Engineer: The target is the bacterial UPF0235 protein HRbin37_00470: MPDPAEYFITKVIVQPKSTRDEIAGYENETLRVRVTSPPQQGKANERLREVIAREFKIPKSQVKILKGEKTRIKKILIQGITEDLFKSYIAKIAK

The starting minibinder is: SLMARIARGKKANVTKIFSMVAGDLSDKNRKQLDKFRKSIEADFRKAMKGDRKAFKRALKNDARFAEVIIEMVEEEAAQQ

Backbone model:
């Protein structure tokens, strides 16, 4: 049965000015993401959305920063993927 | 049943999502979202008991729930 809307919220810690864009880990219900962008929050925020969208194969428009726009620690809403599938992807990445 | 299992999972997600965002919203928006949350959960509970009409309504409103959260956050950011 298709699920017309899948979404969840997770906390994210962003590390800017990294050597590569990647999901670096998941611990304590917090996603750690490295981005190559400068620490200026607008640029790092856009790169964060791009990395998540690419990794989970969803449109960037379906990744929204809900809180922490000006901090490294953020809450994000992700549409188009279930929490279970998200955790499955993270388990593969963390190995 | 499959409908009941899906309804149970989606009801739990709605509850969790609200708990994660409620403290971040204005009192006005939090109260509106809380009312919407309760309505969606009630329909999923009816779906868990076999109510297919409530299930369809809950699915539509659950999709809308995510959009309402995004709109509320964007609205509050624009007012700062």
């Amino acid at each position: 049965m298709p699920d017309p809307a899948e979404y969840f919220i997770t906390k994210v810690i962003v590390q800017p000015k990294s050597t590569r864009d990647e999901i670096a880990g998941y611990e304590n219900e917090t996603l750690r993401v490295r981005v190559t962008s400068p620490p200026q929050q607008g640029k790092a925020n856009e790169r964060l959305r791009e990395v998540i969208a690419r990794e989970f194969k969803i449109p960037k428009s379906q990744v929204k920063i809900l809180k922490g726009e000006k901090t490294r620690i953020k809450k994000i809403l992700i549409q188009g993927i279930t929490e279970d599938l998200f955790k499955s992807y993270i388990a593969k990445i963390a190995k | 049943s499959l409908m009941a299992r899906i309804a149970r999972g989606k009801k739990a997600n709605v509850t969790k999502i609200f708990s994660m965002v409620a403290g971040d919203l204005s009192d006005k928006n939090r109260k509106q979202l809380d009312k919407f949350r309760k309505s969606i959960e009630a329909d999923f509970r009816k779906a868990m008991k076999g109510d297919r009409k409530a299930f369809k309504r809950a699915l539509k409103n659950d999709a809308r729930f995510a959009e309402v959260i995004i709109e509320m956050v964007e609205e509050e950011a624009a007012q700062q």

Analyst: All structures and outcomes here are computed rather than measured, with each effect drawn from comparing predicted interfaces.

Engineer: What does Asp62Ala do in the binder's third helix?

Analyst: It is predicted to bind worse. Asp62 hydrogen-bonds to target Tyr7 and rests against it, whereas alanine offers only a backbone hydrogen bond. Binder Glu74 also loses its salt bridge to target Lys64. The aspartate side chain probably helps seat the tyrosine.

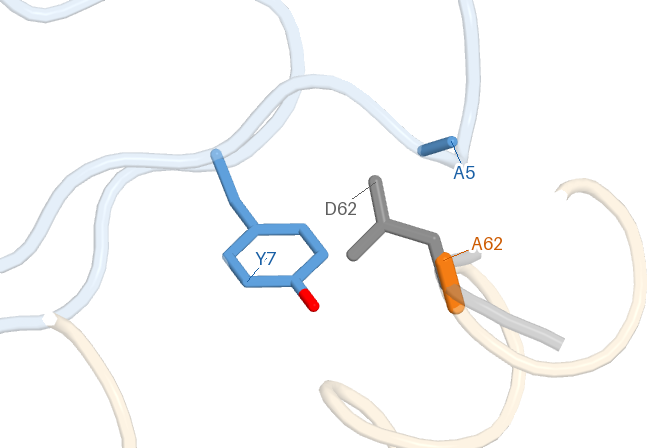
Asp62Ala beside target Ala5 and Tyr7, with the old side chain gray, the new one orange and target residues blue. In every panel, a dashed line is a polar contact in that particular model; the discussion ignores those that don't recur across predictions.

Engineer: How about Asn13Gln and Asp24Ala in helix one, with Phe65Arg and Ala66Met in helix three?

Analyst: The calculation strongly disfavors them, and finds no reliable binding arrangement. In the baseline, Asn13 hydrogen-bonds to target Tyr7's backbone, Phe65 and Ala66 lie against that tyrosine, and Asp24 pairs with target Lys75. Disturbing any of these could be responsible.

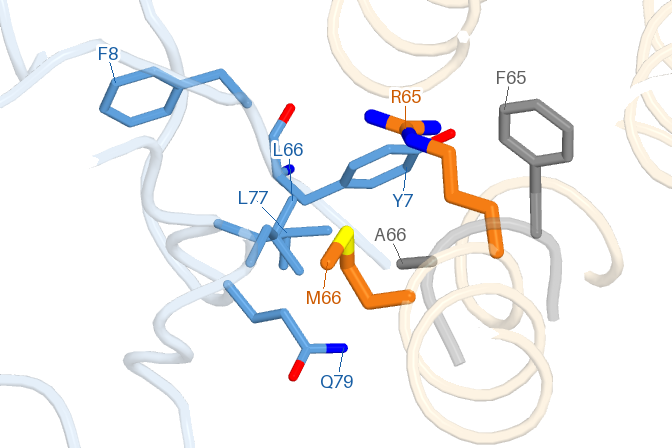
Ala66Met and Phe65Arg overlaid on the baseline pose, near target Tyr7, Phe8 and Leu77.

Engineer: And Leu2Phe, Lys10Glu, Asp24Ile and Glu67Lys?

Analyst: That design is predicted to bind far worse, and its placement is uncertain. Binder Lys10 normally pairs with target Asp3 and Glu6, which glutamate might repel. Isoleucine cannot replace Asp24's salt bridge, and Glu67's hydrogen bond to target Gln79 is also at risk.

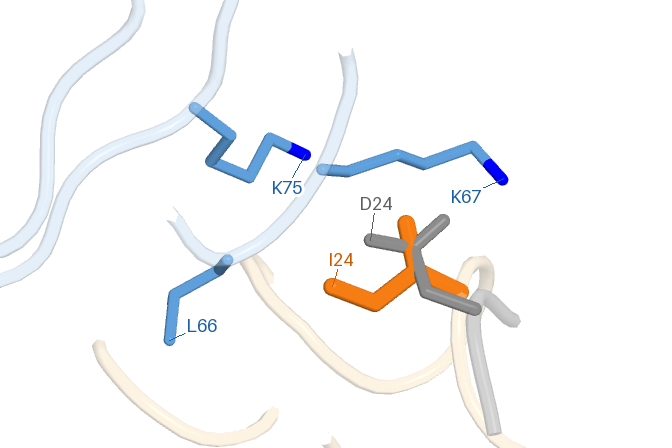
Asp24Ile near target Leu66, Lys67 and Lys75.

Engineer: What happens with Ile17Met, Asp24Phe, Phe55Met and Glu67Asp?

Analyst: They are expected to hurt badly, leaving no dependable pose. The edits remove Asp24's charge, shorten Glu67 and reshape Ile17, which sits against target Tyr7, Phe8 and Ile9. Their separate effects are unknown.

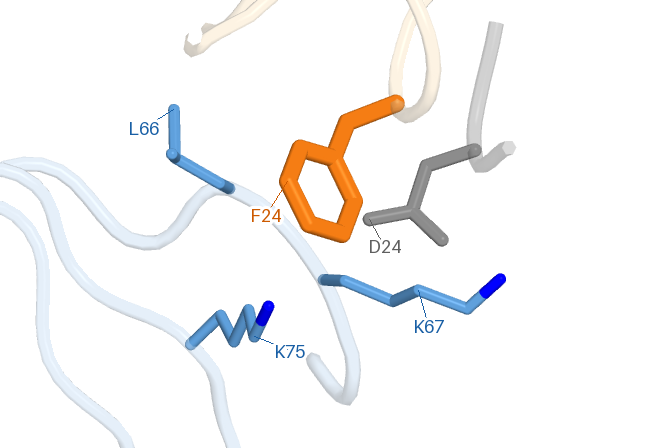
Asp24Phe beside target Leu66, Lys67 and Lys75.

Engineer: What about Asp34Glu in helix two?

Analyst: Predicted binding is about the same, so the baseline stays. Neither acid makes steady contact with the target. Salt bridges to target Asp3 and Lys64 drop out elsewhere, apparently at little cost.

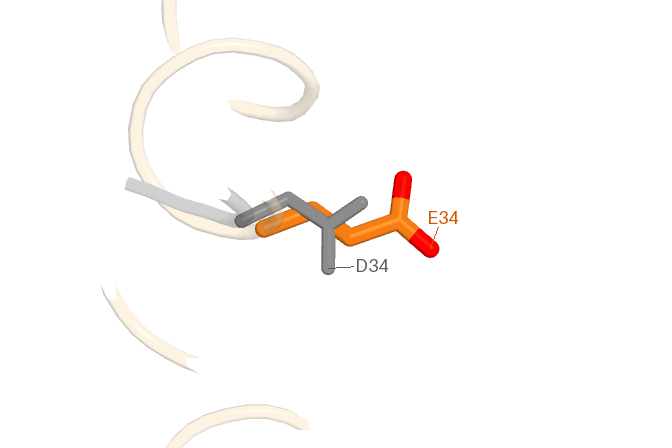
Asp34Glu, with no target residue close enough to draw.

Engineer: And Phe65Trp in helix three?

Analyst: This single edit is heavily disfavored by the calculation. Phe65 leans against target Tyr7, but with tryptophan no trustworthy complex emerges. The larger ring may crowd that spot or disturb the binder's own helices.

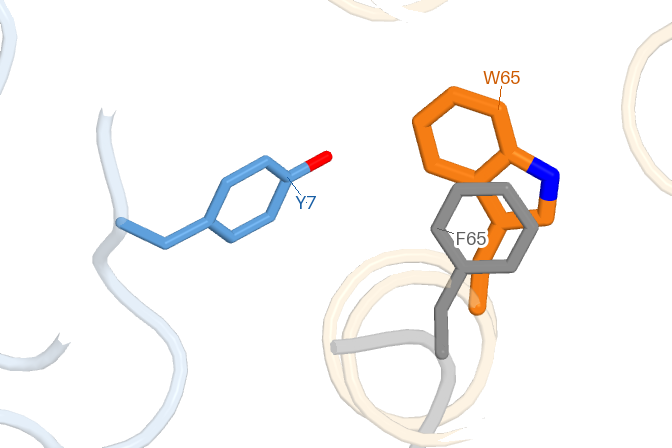
Phe65Trp next to target Tyr7.

Engineer: How do Ile6Phe, Val14Trp, Ile17Lys and Ile69Met fare?

Analyst: Predicted binding is much worse, with no settled pose. Val14 only grazes target Tyr7, so tryptophan may not fit, while Lys17 would bring charge against the greasy target Ile9. Ile69's contact with target Leu66 could suffer too.

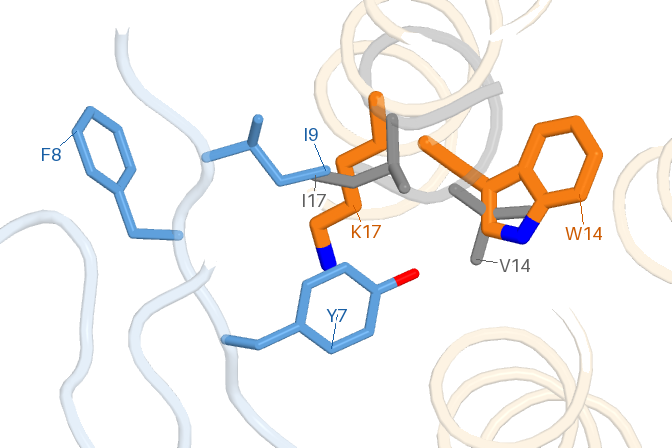
Ile17Lys and Val14Trp near target Tyr7, Phe8 and Ile9.

Engineer: What about Leu2Trp, Lys10Asn, Val21Met and Asp24Glu, all in helix one?

Analyst: The calculation disfavors the combination. Met21 meets target Ile9 and Leu66 more fully than valine, and Glu24 keeps the bridge to target Lys75. However, Asn10 gives up the salt bridges to target Asp3 and Glu6, and binder Ile69 leaves target Leu66. Those losses may outweigh the gains.

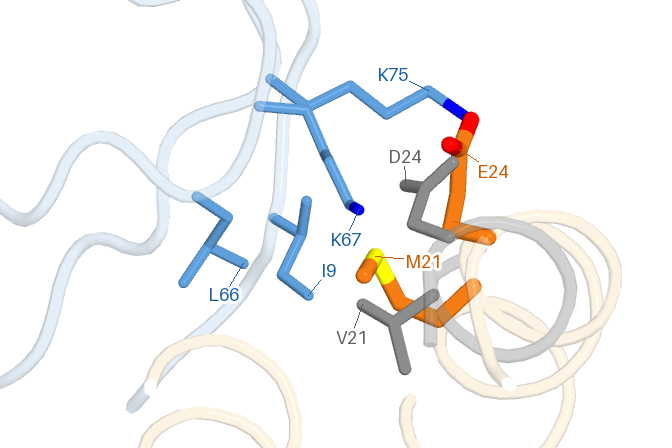
Asp24Glu and Val21Met beside target Ile9, Leu66, Lys67 and Lys75.

Engineer: What does Val73Phe do in helix three?

Analyst: It is predicted to bind far better and becomes the baseline. Both residues contact target Leu66, but the broad ring plausibly covers that hydrophobic side chain more completely. The gain comes despite losing the salt bridges to target Asp3 and Lys64.

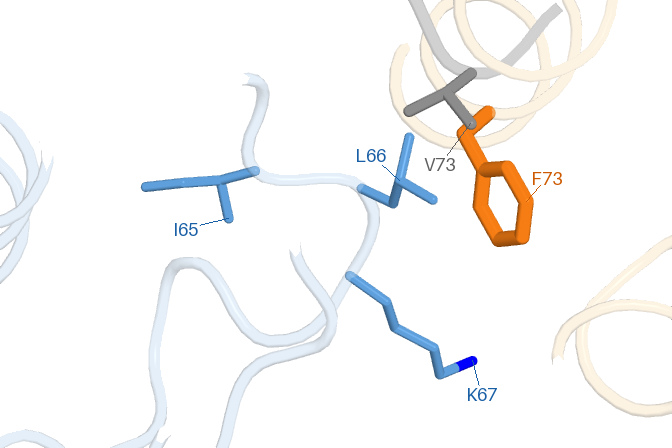
Val73Phe beside target Ile65, Leu66 and Lys67.

Engineer: And Lys10Tyr in helix one?

Analyst: It is expected to hurt. Lysine forms a salt bridge with target Glu6 and a hydrogen bond to target Ala5's backbone. Tyrosine instead hydrogen-bonds to target Asp3, and binder Asn13 loses its bond to target Tyr7. This acidic stretch seems to prefer a positive partner.

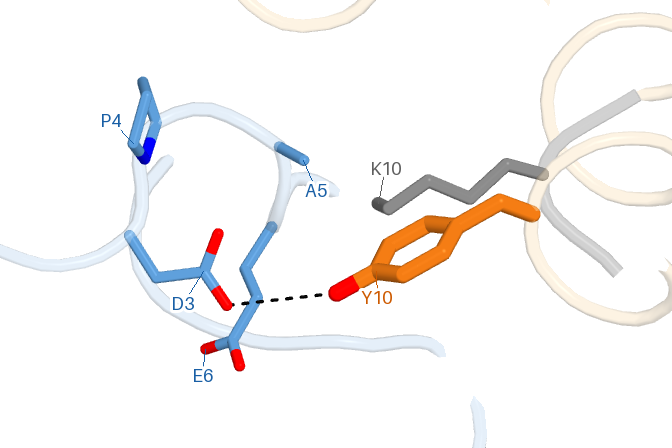
Lys10Tyr near target Asp3, Ala5 and Glu6.

Engineer: How about Lys16Asn, Ile17Ser, Asp34Glu and Glu71Arg?

Analyst: The calculation favors them, and all four enter the baseline. Asn16 surrenders lysine's bridges to target Glu29 and Glu83, and Ser17 keeps only target Ile9 among isoleucine's partners. Glu34 and Arg71 make no steady target contact. Meanwhile, binder Met20 gains contact with target Lys11, and Val21 with target Ile9. A smaller residue 17 may let the helix settle closer, though no edit can be credited alone.

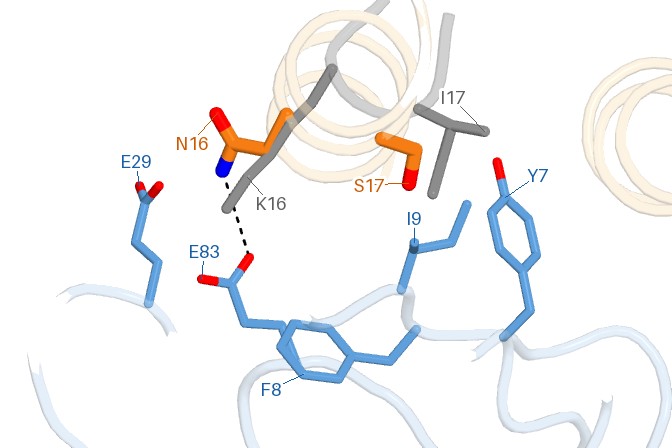
Ile17Ser and Lys16Asn near target Tyr7, Ile9, Glu29 and Glu83.

Engineer: What comes of Met20Gly in helix one, with Ala63Pro, Phe65Met and Ala66Phe in helix three?

Analyst: They are expected to hurt severely, and the pose becomes unreliable. Glycine removes the side chain spanning target Ile9, Lys11 and Lys75. Proline may distort the helix beside target Ala5, and Phe66 may crowd target Tyr7.

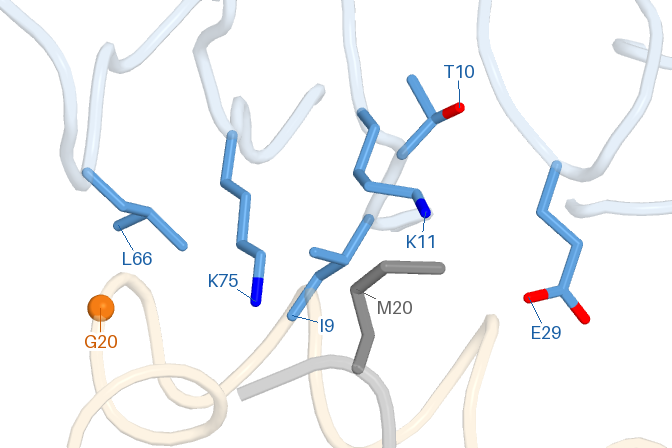
Met20Gly overlaid on the baseline pose, near target Ile9, Lys11 and Lys75.

Engineer: And Ser17Leu, Asp24Tyr, Ile69Asn and Ile70Trp?

Analyst: Much worse binding is predicted, without a credible arrangement. Asn69 puts a polar group where isoleucine meets target Ile9 and Leu66, while Trp70 adds bulk by target Lys64 and Leu77. Residue 17 grows and residue 24 loses its charge, so the cause is unresolved.

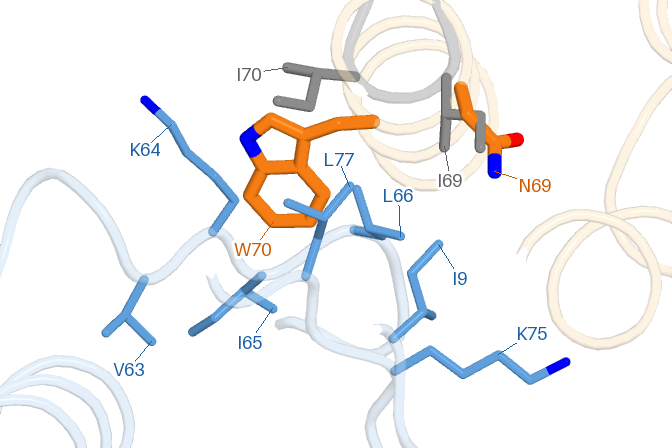
Ile70Trp and Ile69Asn overlaid on the baseline pose, near target Ile9, Lys64, Leu66 and Leu77.

Engineer: What about Lys11Ala and Asn16Lys in helix one, with Lys28Glu and Gln32Lys in helix two?

Analyst: The calculation sees little difference, so the baseline stands. Lys16 restores the bridges to target Glu29 and Glu83 but approaches target Lys87, whose like charge may offset them. The other edited positions have no lasting contact with the target.

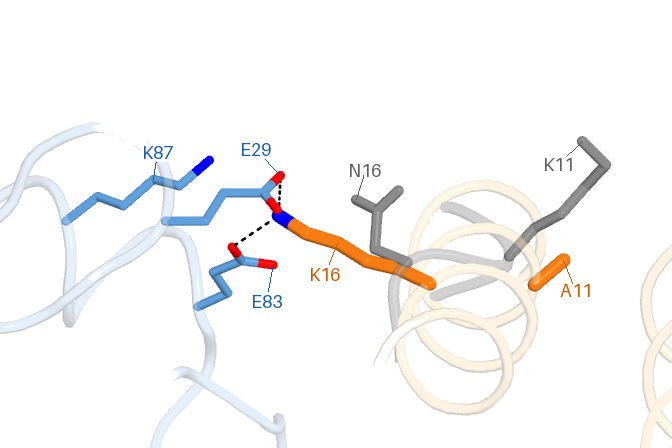
Asn16Lys and Lys11Ala, with target Glu29, Glu83 and Lys87.

Engineer: How do Ser17Phe, Asp24Trp, Ala66Leu and Ile69Met do?

Analyst: They are strongly disfavored by the calculation, which cannot place the binder with confidence. Bulk replaces small residues facing target Ile9 and Tyr7, Ile69 changes shape, and target Lys75 loses its acidic partner. Crowding and lost charge are both plausible causes.

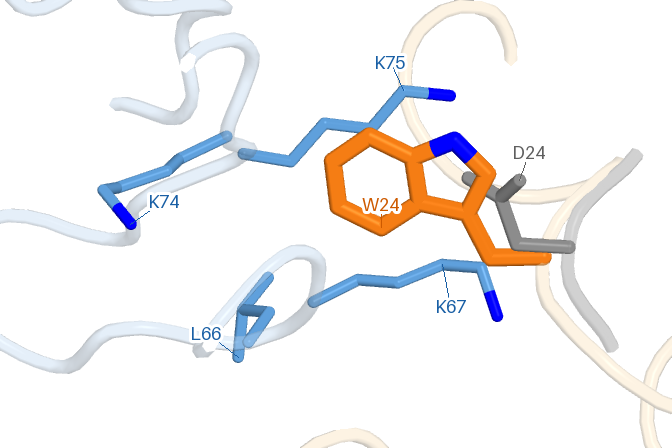
Asp24Trp overlaid on the baseline pose, near target Leu66, Lys67 and Lys75.

Engineer: And Val21Phe in helix one?

Analyst: This design is predicted to bind worse. The ring reaches beyond target Ile9 to Leu66 and Lys75, but binder Ile69 loses contact with target Leu66, Phe73 with target Lys67, and Asp24 lies less snugly against target Lys75. It appears to displace useful neighbors.

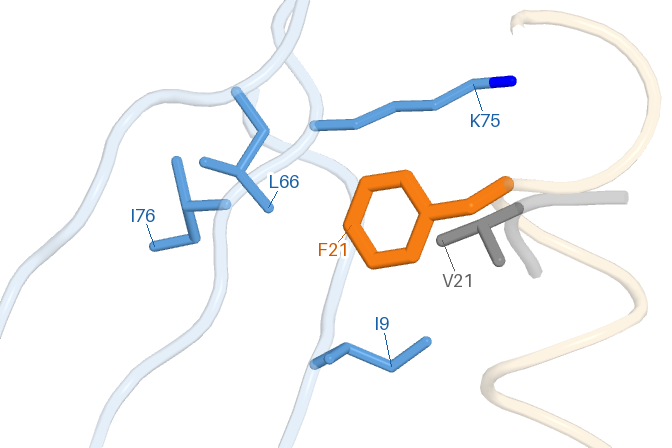
Val21Phe beside target Ile9, Leu66 and Lys75.

Engineer: Which design comes out best overall?

Analyst: The one carrying Lys16Asn, Ile17Ser, Asp34Glu, Glu71Arg and Val73Phe. It is predicted to bind far better than the start, with a confidently modelled interface. Its sequence is: SLMARIARGKKANVTNSFSMVAGDLSDKNRKQLEKFRKSIEADFRKAMKGDRKAFKRALKNDARFAEVIIRMFEEEAAQQ

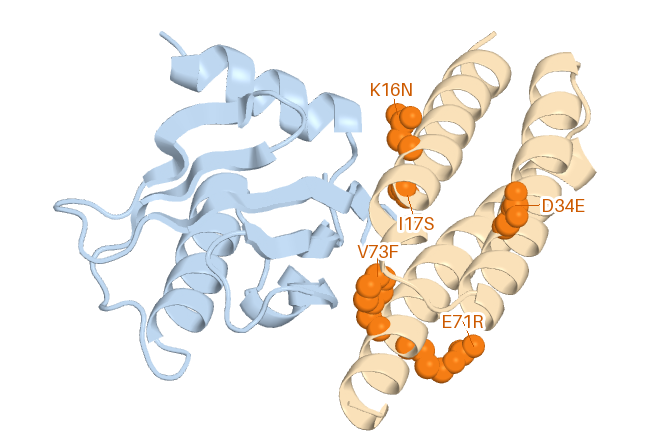
The final complex, with the target pale blue, the binder pale orange and side chains differing from the start as orange spheres.

Engineer: So what does this target want from a binder?

Analyst: The predictions favor hydrophobic cover from helices one and three: binder Met20, Val21, Ile69, Ile70 and especially Phe73, across target Ile9, Leu66 and Leu77. Around target Tyr7, they favor keeping the hydrogen bonds from Asn13 and Asp62, a small Ala66, and phenylalanine over tryptophan at 65.

They also favor positive Lys10 facing target Glu6 and negative Asp24 facing target Lys75, although position 24 never changes alone. Small serine works at 17 in the best combination, and charge at 16 appears optional. Avoid stripping out the polar anchors or adding bulk at 21 and 65, since extra contacts seem to help only when the neighboring ones can stay in place.